A tryptophan on a strand of Snaclec 2, from the viper Echis ocellatus, lies among the hydrophobic side chains of a 66-residue helical minibinder.

Target sequence: GVCCPLGWSGYDQNCYKAFEELMNWADAEKFCTQQHKGSHLVSLHNIAEADFVVKKIVSVLKDGVIWMGLNDVWNECNWGWTDGAQLDYKAWNVESNCFIFKTAENHWSRTDCSGTHSFVCKSPA

Starting binder: STLEEKLEFFVKMIFPEASREEFLKNLDEDTDVFLKQFGISKSKREEVKKELRKVFEKYLKKREAQ

Predicted structure:
């Protein structure tokens, strides 16, 4: 069967773990990548996944505001045009904006990437 | 889920309290965030952007009816 690392909880072929340590976005993402192969800050693709994280993963945290694996800055991988052209402008990475998941309200907000928050790591099972 | 269902989810999560002005200010950036989140080719950006506008307007009307 599908197994998650010790201390991680499974949902729909992914593994999740909450971390109460307060880190800025970049440090939290780096921390997630160091925990387990393929692990990153949590992504949420539908309401059922969001509900699972709210109900089963972040319940151990005092603060229900966590980093998400979303930002409007392209990491190390450039978006290319489908015809292979390189991007000419840096319009989407001029100001780094990151996202938090407000688990009590079950919605997302933009925030400064330099702030510090708890977070959830997500990896393929 | 359909493109519309994904957009409805995204709008509900990102724009729960946004005014039309706030939505439009960030529309290009948020369209790109949506494409990235759902693994959609950048070649569909203008199509998705138009659909995002439609879904937001529907959401805003529901919110204003409250």
């Amino acid at each position: 069967g599908v197994c998650c690392p010790l201390g991680w909880s499974g949902y729909d072929q992914n593994c999740y773990k909450a971390f109460e340590e307060l880190m800025n976005w970049a440090d939290a993402e780096k921390f997630c990548t160091q925990q387990h192969k393929g692990s990153h800050l949590v992504s949420l693709h539908n309401i059922a996944e969001a509900d699972f994280v709210v109900k089963k993963i972040v319940s151990v945290l005092k603060d229900g505001v966590i980093w998400m694996g979303l930002n409007d800055v392209w990491n190390e991988c450039n978006w290319g045009w489908t015809d292979g052209a390189q991007l000419d402008y840096k319009a989407w990475n001029v100001e780094s904006n990151c996202f938090i998941f407000k688990t009590a309200e079950n919605h997302w907000s933009r925030t400064d990437c330099s702030g510090t928050h708890s977070f959830v790591c997500k990896s393929p099972a | 889920s359909t493109l519309e269902e994904k957009l409805e989810f995204f709008v509900k999560m990102i724009f729960p309290e946004a005014s039309r002005e706030e939505f439009l200010k960030n529309l290009d950036e948020d369209t790109d965030v949506f494409l990235k989140q759902f693994g959609i080719s950048k070649s569909k950006r203008e199509e998705v952007k138009k659909e995002l506008r439609k879904v937001f307007e529907k959401y805003l009307k529901k919110r204003e009816a409250q």

That tryptophan is the target's Trp108, met by Phe9, Phe10, Met13 and Ile14 of the binder's first helix. The binder's second helix runs past target Leu70, Asp72 and Arg110. Each step below mutates the template, meaning the best binder so far. Structures and effects alike come from computed predictions of the interface, not from measurements.

Q: What do Glu29Ala and Asp32Asn do in the second helix?

A: Predicted affinity is higher, and both join the template. Binder Glu29 sits near the like-charged target Asp72, whereas alanine only grazes that residue and target Arg110. Binder Asn32 gains a contact with target Trp74. Relief of charge repulsion is plausible, though neither mutation is tested alone.

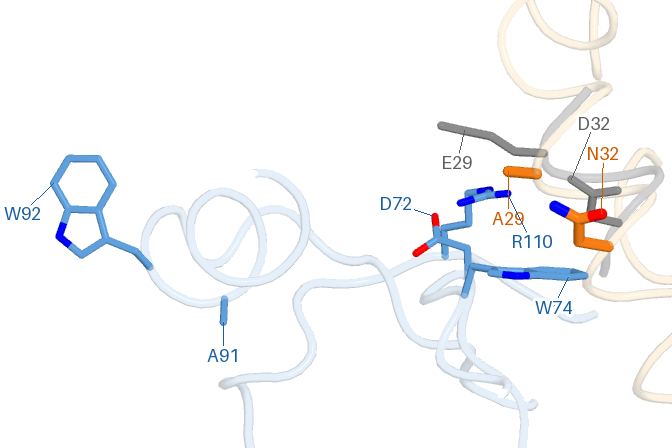
Glu29Ala and Asp32Asn near target Asp72, Trp74 and Arg110, with old side chains gray, new ones orange and target residues blue. Each close-up shows one of several predicted models, with close polar atoms joined by dashes; the text counts only contacts that most of the models share.

Q: How about Met13His, Asn26Trp and Gln37Ala?

A: Predicted affinity is far lower, so the template stays. In the template, Met13 rests on target Asn106 and Trp108, Asn26 touches target Arg110, and Gln37 hydrogen-bonds to target Leu44 and His45. The mutant cannot be placed reliably, so which loss matters is unknown.

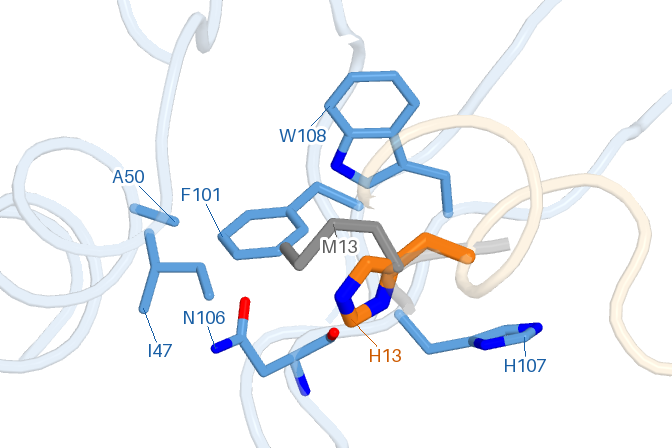
Met13His near target Phe101, Asn106 and Trp108.

Q: What follows from Met13Phe, Ala29Asn and Lys42Tyr?

A: The trio lowers predicted affinity and is dropped. Binder Phe13 keeps methionine's contacts and adds target Ala50 and Phe101. Binder Asn29 hydrogen-bonds to target Asn93, and Tyr42, in a binder loop, lies among the target's aromatic rings. These added contacts do not explain the decline.

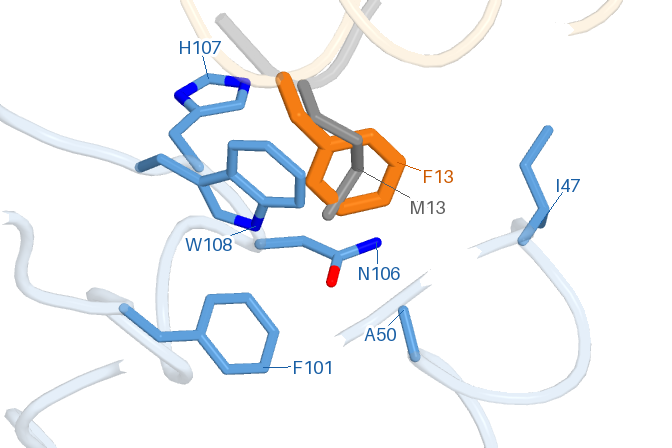
Met13Phe near target Ala50, Phe101 and Trp108.

Q: And Ala29Asn paired with Ile14Met?

A: This pair gives higher predicted affinity and is carried forward. Binder Met14 touches target Phe99 and Trp108, as isoleucine does, while binder Asn29 settles against target Asp72. An unbranched, flexible methionine may fit the rings better, and asparagine offers contact without negative charge, but their contributions cannot be separated.

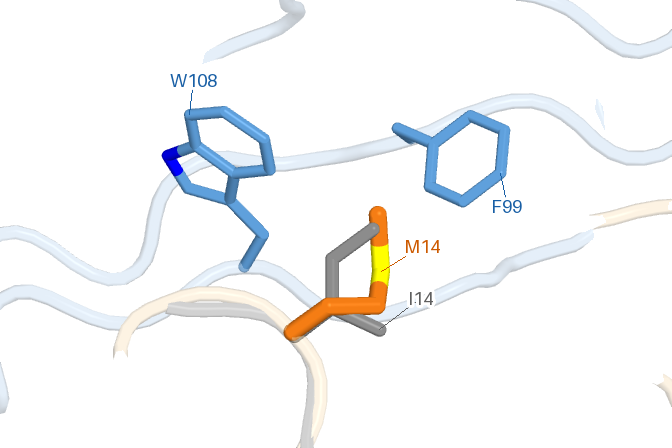
Ile14Met beside target Phe99 and Trp108.

Q: What happens with Asn26Leu, Asn29Glu and Phe38Tyr?

A: Predicted affinity is about the same, and none is kept. Binder Leu26 still only brushes target Arg110. Binder Glu29 trades target Asp72 for a hydrogen bond to target Trp92, and binder Tyr38 bonds to the backbone of target His45. Meanwhile, binder Gln37 loses its hold on target Leu44 and Leu70, so gains and losses may cancel.

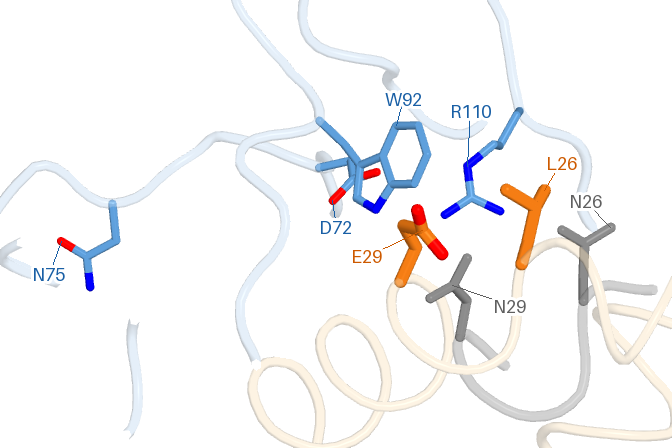
Asn29Glu and Asn26Leu near target Asp72, Trp92 and Arg110.

Q: How do Met14Trp and Leu35Phe fare?

A: They leave predicted affinity much lower, with no dependable bound structure, and are discarded. Binder Leu35 has no stable target contact, whereas binder Met14 lies against target Phe99 and Trp108. A bulky tryptophan might crowd those rings, though the other mutation could contribute.

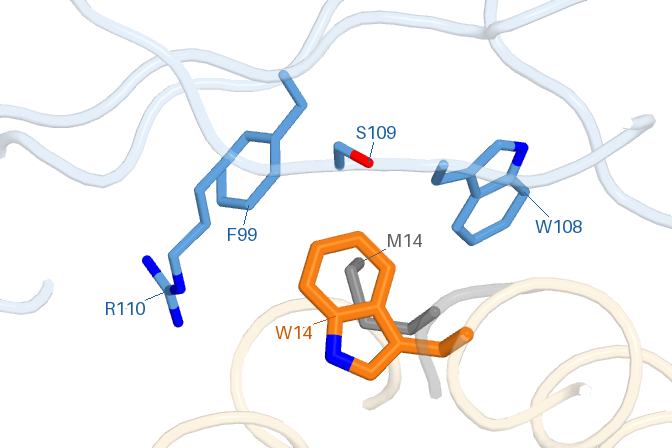
Met14Trp near target Phe99, Trp108 and Arg110.

Q: What about Pro16Thr with Leu35Tyr?

A: Predicted affinity is lower, and the template stands. In a binder loop, Thr16 touches target His107 just as proline does, and binder position 35 still has no lasting partner. Elsewhere, the second helix loses contacts with target Leu70, Asn71 and Trp74. Proline's rigidity may help position the helices.

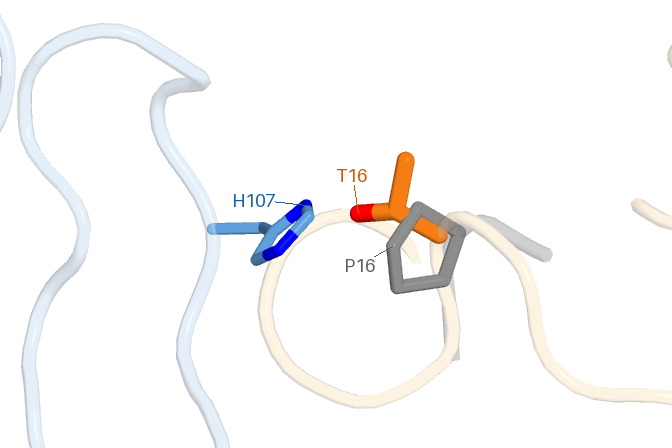
Pro16Thr beside target His107.

Q: What is the effect of Asp30Gln and Val33Lys?

A: Far lower predicted affinity rules the pair out, and the binder's placement becomes uncertain. In the template, Asp30 forms a salt bridge with target Arg110, and Val33 nestles against target Leu70, Asp72 and Phe99. Neutralizing the bridge and pushing a long, charged side chain into a mostly hydrophobic spot could both be costly.

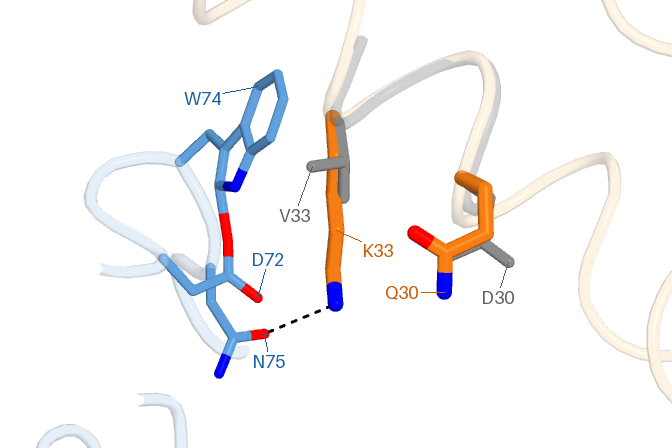
Val33Lys and Asp30Gln with target Asp72, Trp74 and Asn75, the old binder overlaid on the new pose.

Q: What does Leu35Met do alone?

A: It raises predicted affinity and enters the template. Neither side chain holds a consistent target contact from this second-helix position in this comparison, so the contacts leave the gain unexplained.

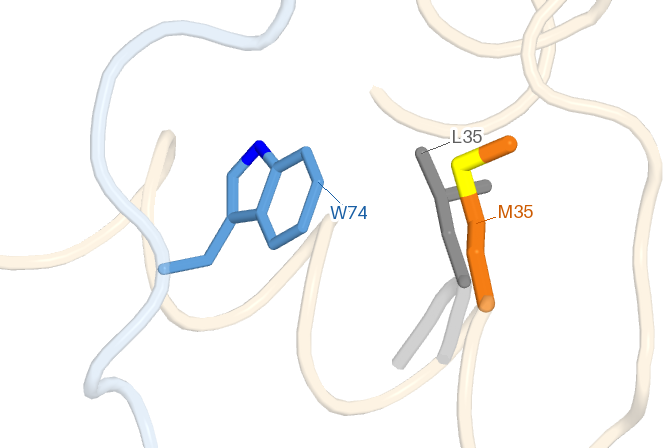
Leu35Met near target Trp74.

Q: How does the binder respond to Lys36Arg and Lys42Arg?

A: Predicted affinity hardly moves, so the lysines stay. Binder Arg36 keeps a hydrogen bond to target Asn71 and reaches target Asn78 and Trp79. Binder Arg42 leaves target Trp74 for salt bridges with target Glu76 and Asp88. Such polar pairings may gain little because water competes for them.

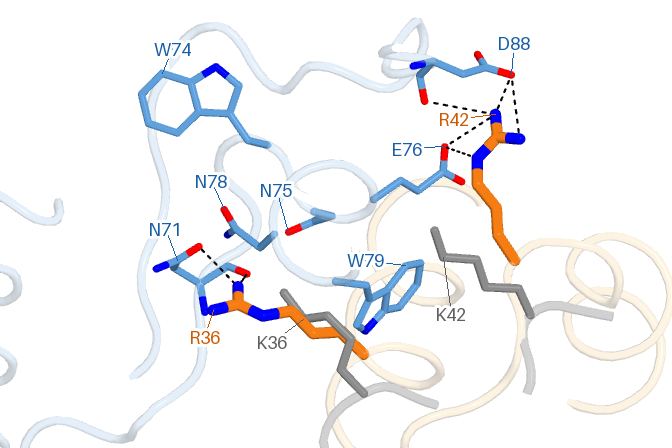
Lys36Arg and Lys42Arg near target Asn71, Glu76, Trp79 and Asp88.

Q: What comes of Leu24Glu and Lys36Ala?

A: There is little change in predicted affinity, and neither is adopted. Binder position 24 stays out of the interface. Binder Ala36 gives up the hydrogen bond to target Asn71 and touches target Trp74, suggesting that the bond is dispensable or offset by new ones nearby.

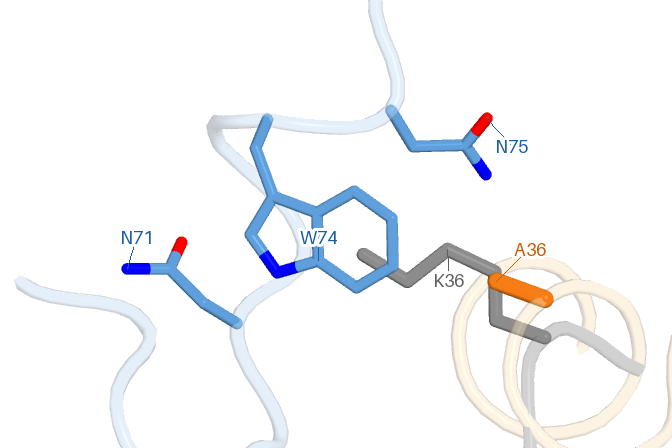
Lys36Ala near target Asn71, Trp74 and Asn75.

Q: And Glu8Gln in the first helix?

A: Predicted affinity stays level, and the template keeps Glu8. Neither side chain engages the target steadily, which probably explains why removing this charge matters little.

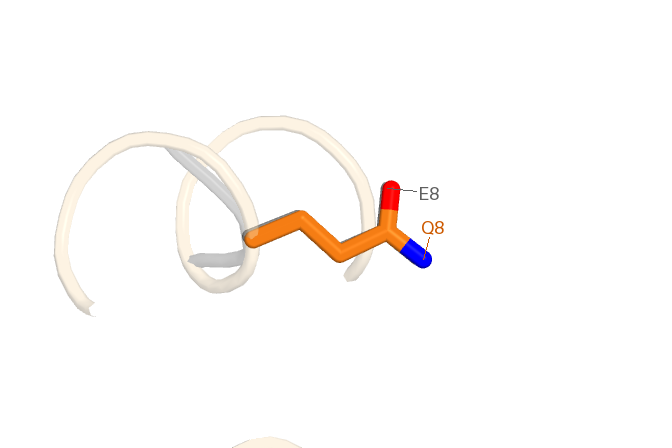
Glu8Gln, with no target residue close enough to draw.

Q: What does Met13Tyr do?

A: It leaves predicted affinity essentially unchanged and is set aside. Like phenylalanine earlier, tyrosine adds contacts with target Ala50 and Phe101 while preserving the backbone-to-backbone hydrogen bond with target Trp108. A ring appears to fit here without offering an advantage.

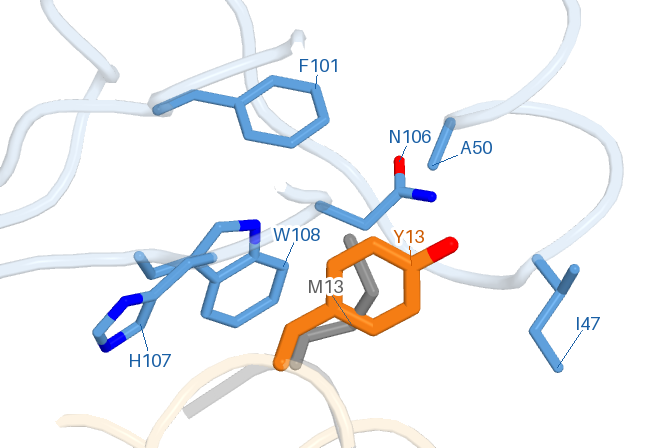
Met13Tyr near target Ala50, Phe101 and Trp108.

Q: How about Lys12Arg, Asn26Leu and Lys58Glu?

A: Predicted affinity is higher, and the template takes all three. Binder position 12 still only skims target His107, and position 58, in the third helix, has no regular partner. Binder Leu26 lies against target Val94 as well as Arg110. That hydrophobic contact may help, but the same mutation appears in an earlier neutral step, so it cannot take sole credit.

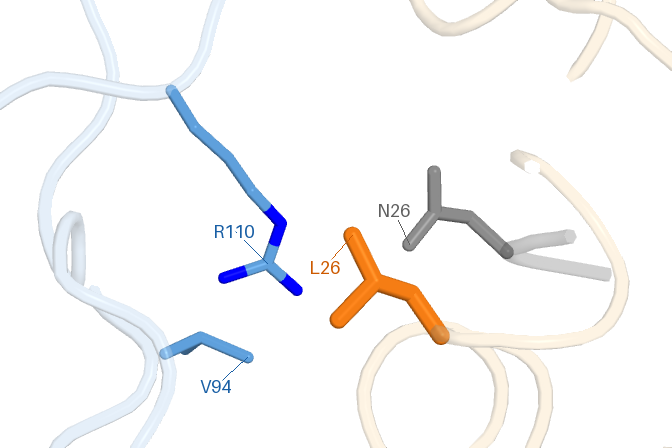
Asn26Leu beside target Val94 and Arg110.

Q: What happens with Asn32Phe and Gln37Tyr?

A: The result is lower predicted affinity, and both are dropped. Binder Phe32 exchanges target Trp74 for Asn78 and Trp92. Binder Tyr37 spreads onto target Ser43, Met68 and Trp108, but its backbone no longer bonds to target His45. Binder Asn29 also loses its hydrogen bond to target Asp72, so the larger rings may unsettle the second helix.

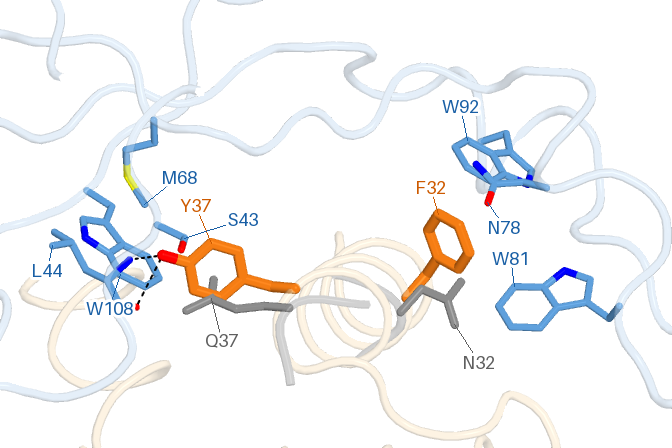
Gln37Tyr and Asn32Phe near target Leu44, Met68, Trp81 and Trp92.

Q: What is the effect of Phe38Ser?

A: Predicted affinity is lower, so the binder keeps Phe38. Its ring rests on target His45, a contact that the small serine loses, and the binder shifts on the target. The ring probably braces this end of the second helix.

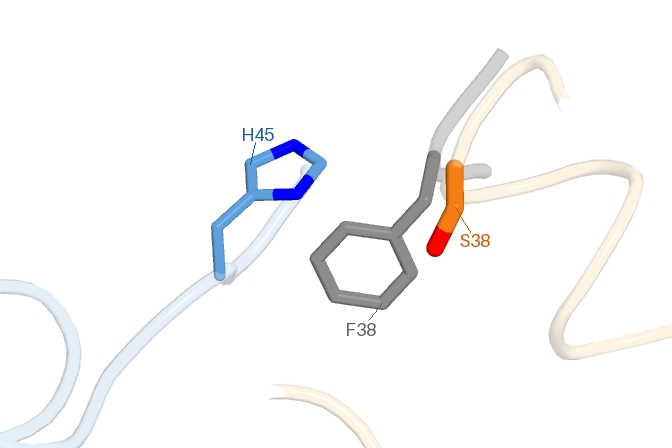
Phe38Ser beside target His45.

Q: And Phe9Gln?

A: Predicted affinity is far lower, no trustworthy placement emerges, and the template is retained. Binder Phe9 lies against target Leu44, His45, Asn46, Ile47 and Trp108. A polar glutamine presumably cannot replace a ring in this largely hydrophobic niche.

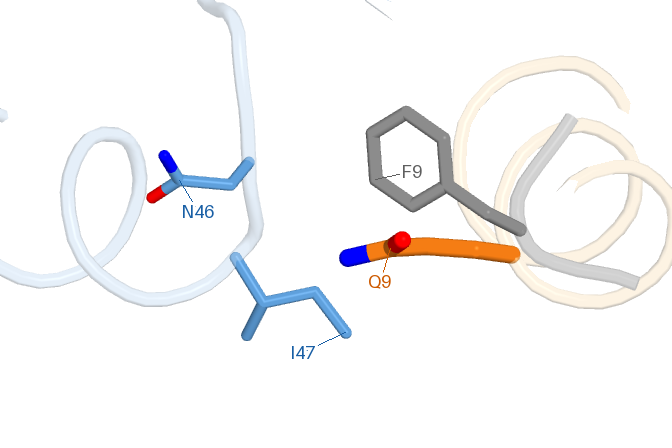
Phe9Gln with target Asn46 and Ile47, the old binder overlaid on the new pose.

The best design carries Lys12Arg, Ile14Met, Asn26Leu, Glu29Asn, Asp32Asn, Leu35Met and Lys58Glu. Its predicted affinity is far higher than the starting binder's, and its interface is modelled with moderate confidence.

Final binder: STLEEKLEFFVRMMFPEASREEFLKLLDNDTNVFMKQFGISKSKREEVKKELRKVFEEYLKKREAQ

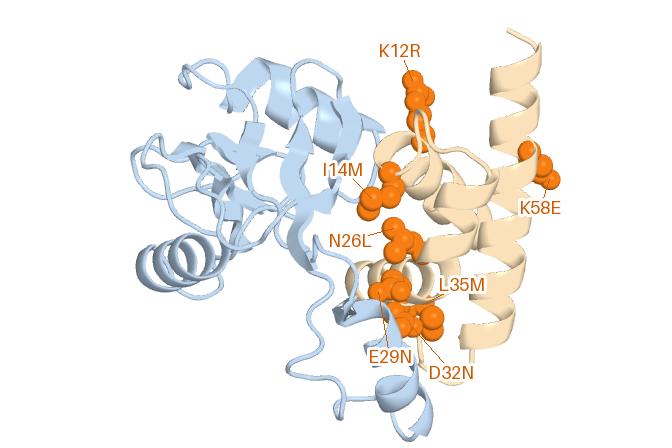
The final complex, with the target pale blue, the binder pale orange and side chains that differ from the start as orange spheres.

The predictions favor a hydrophobic first helix around target Trp108, built from binder Phe9, Phe10, Met13 and Met14. The evidence is clearest for Phe9, and position 13 also accepts tyrosine. On the second helix, they favor a ring at position 38 against target His45 and methionine at 35.

Less certainly, since these positions change in groups, they favor neutral asparagines at binder 29 and 32 near target Asp72 and Trp74, leucine at 26 by target Val94, aspartate at 30 opposite target Arg110, a compact valine at 33 and a hydrogen-bonding glutamine at 37. They argue against polar replacements like Phe9Gln and Phe38Ser and, more tentatively, against tryptophan at binder position 14, lysine at 33 and losing the proline at 16. Extra contacts alone do not ensure higher predicted affinity.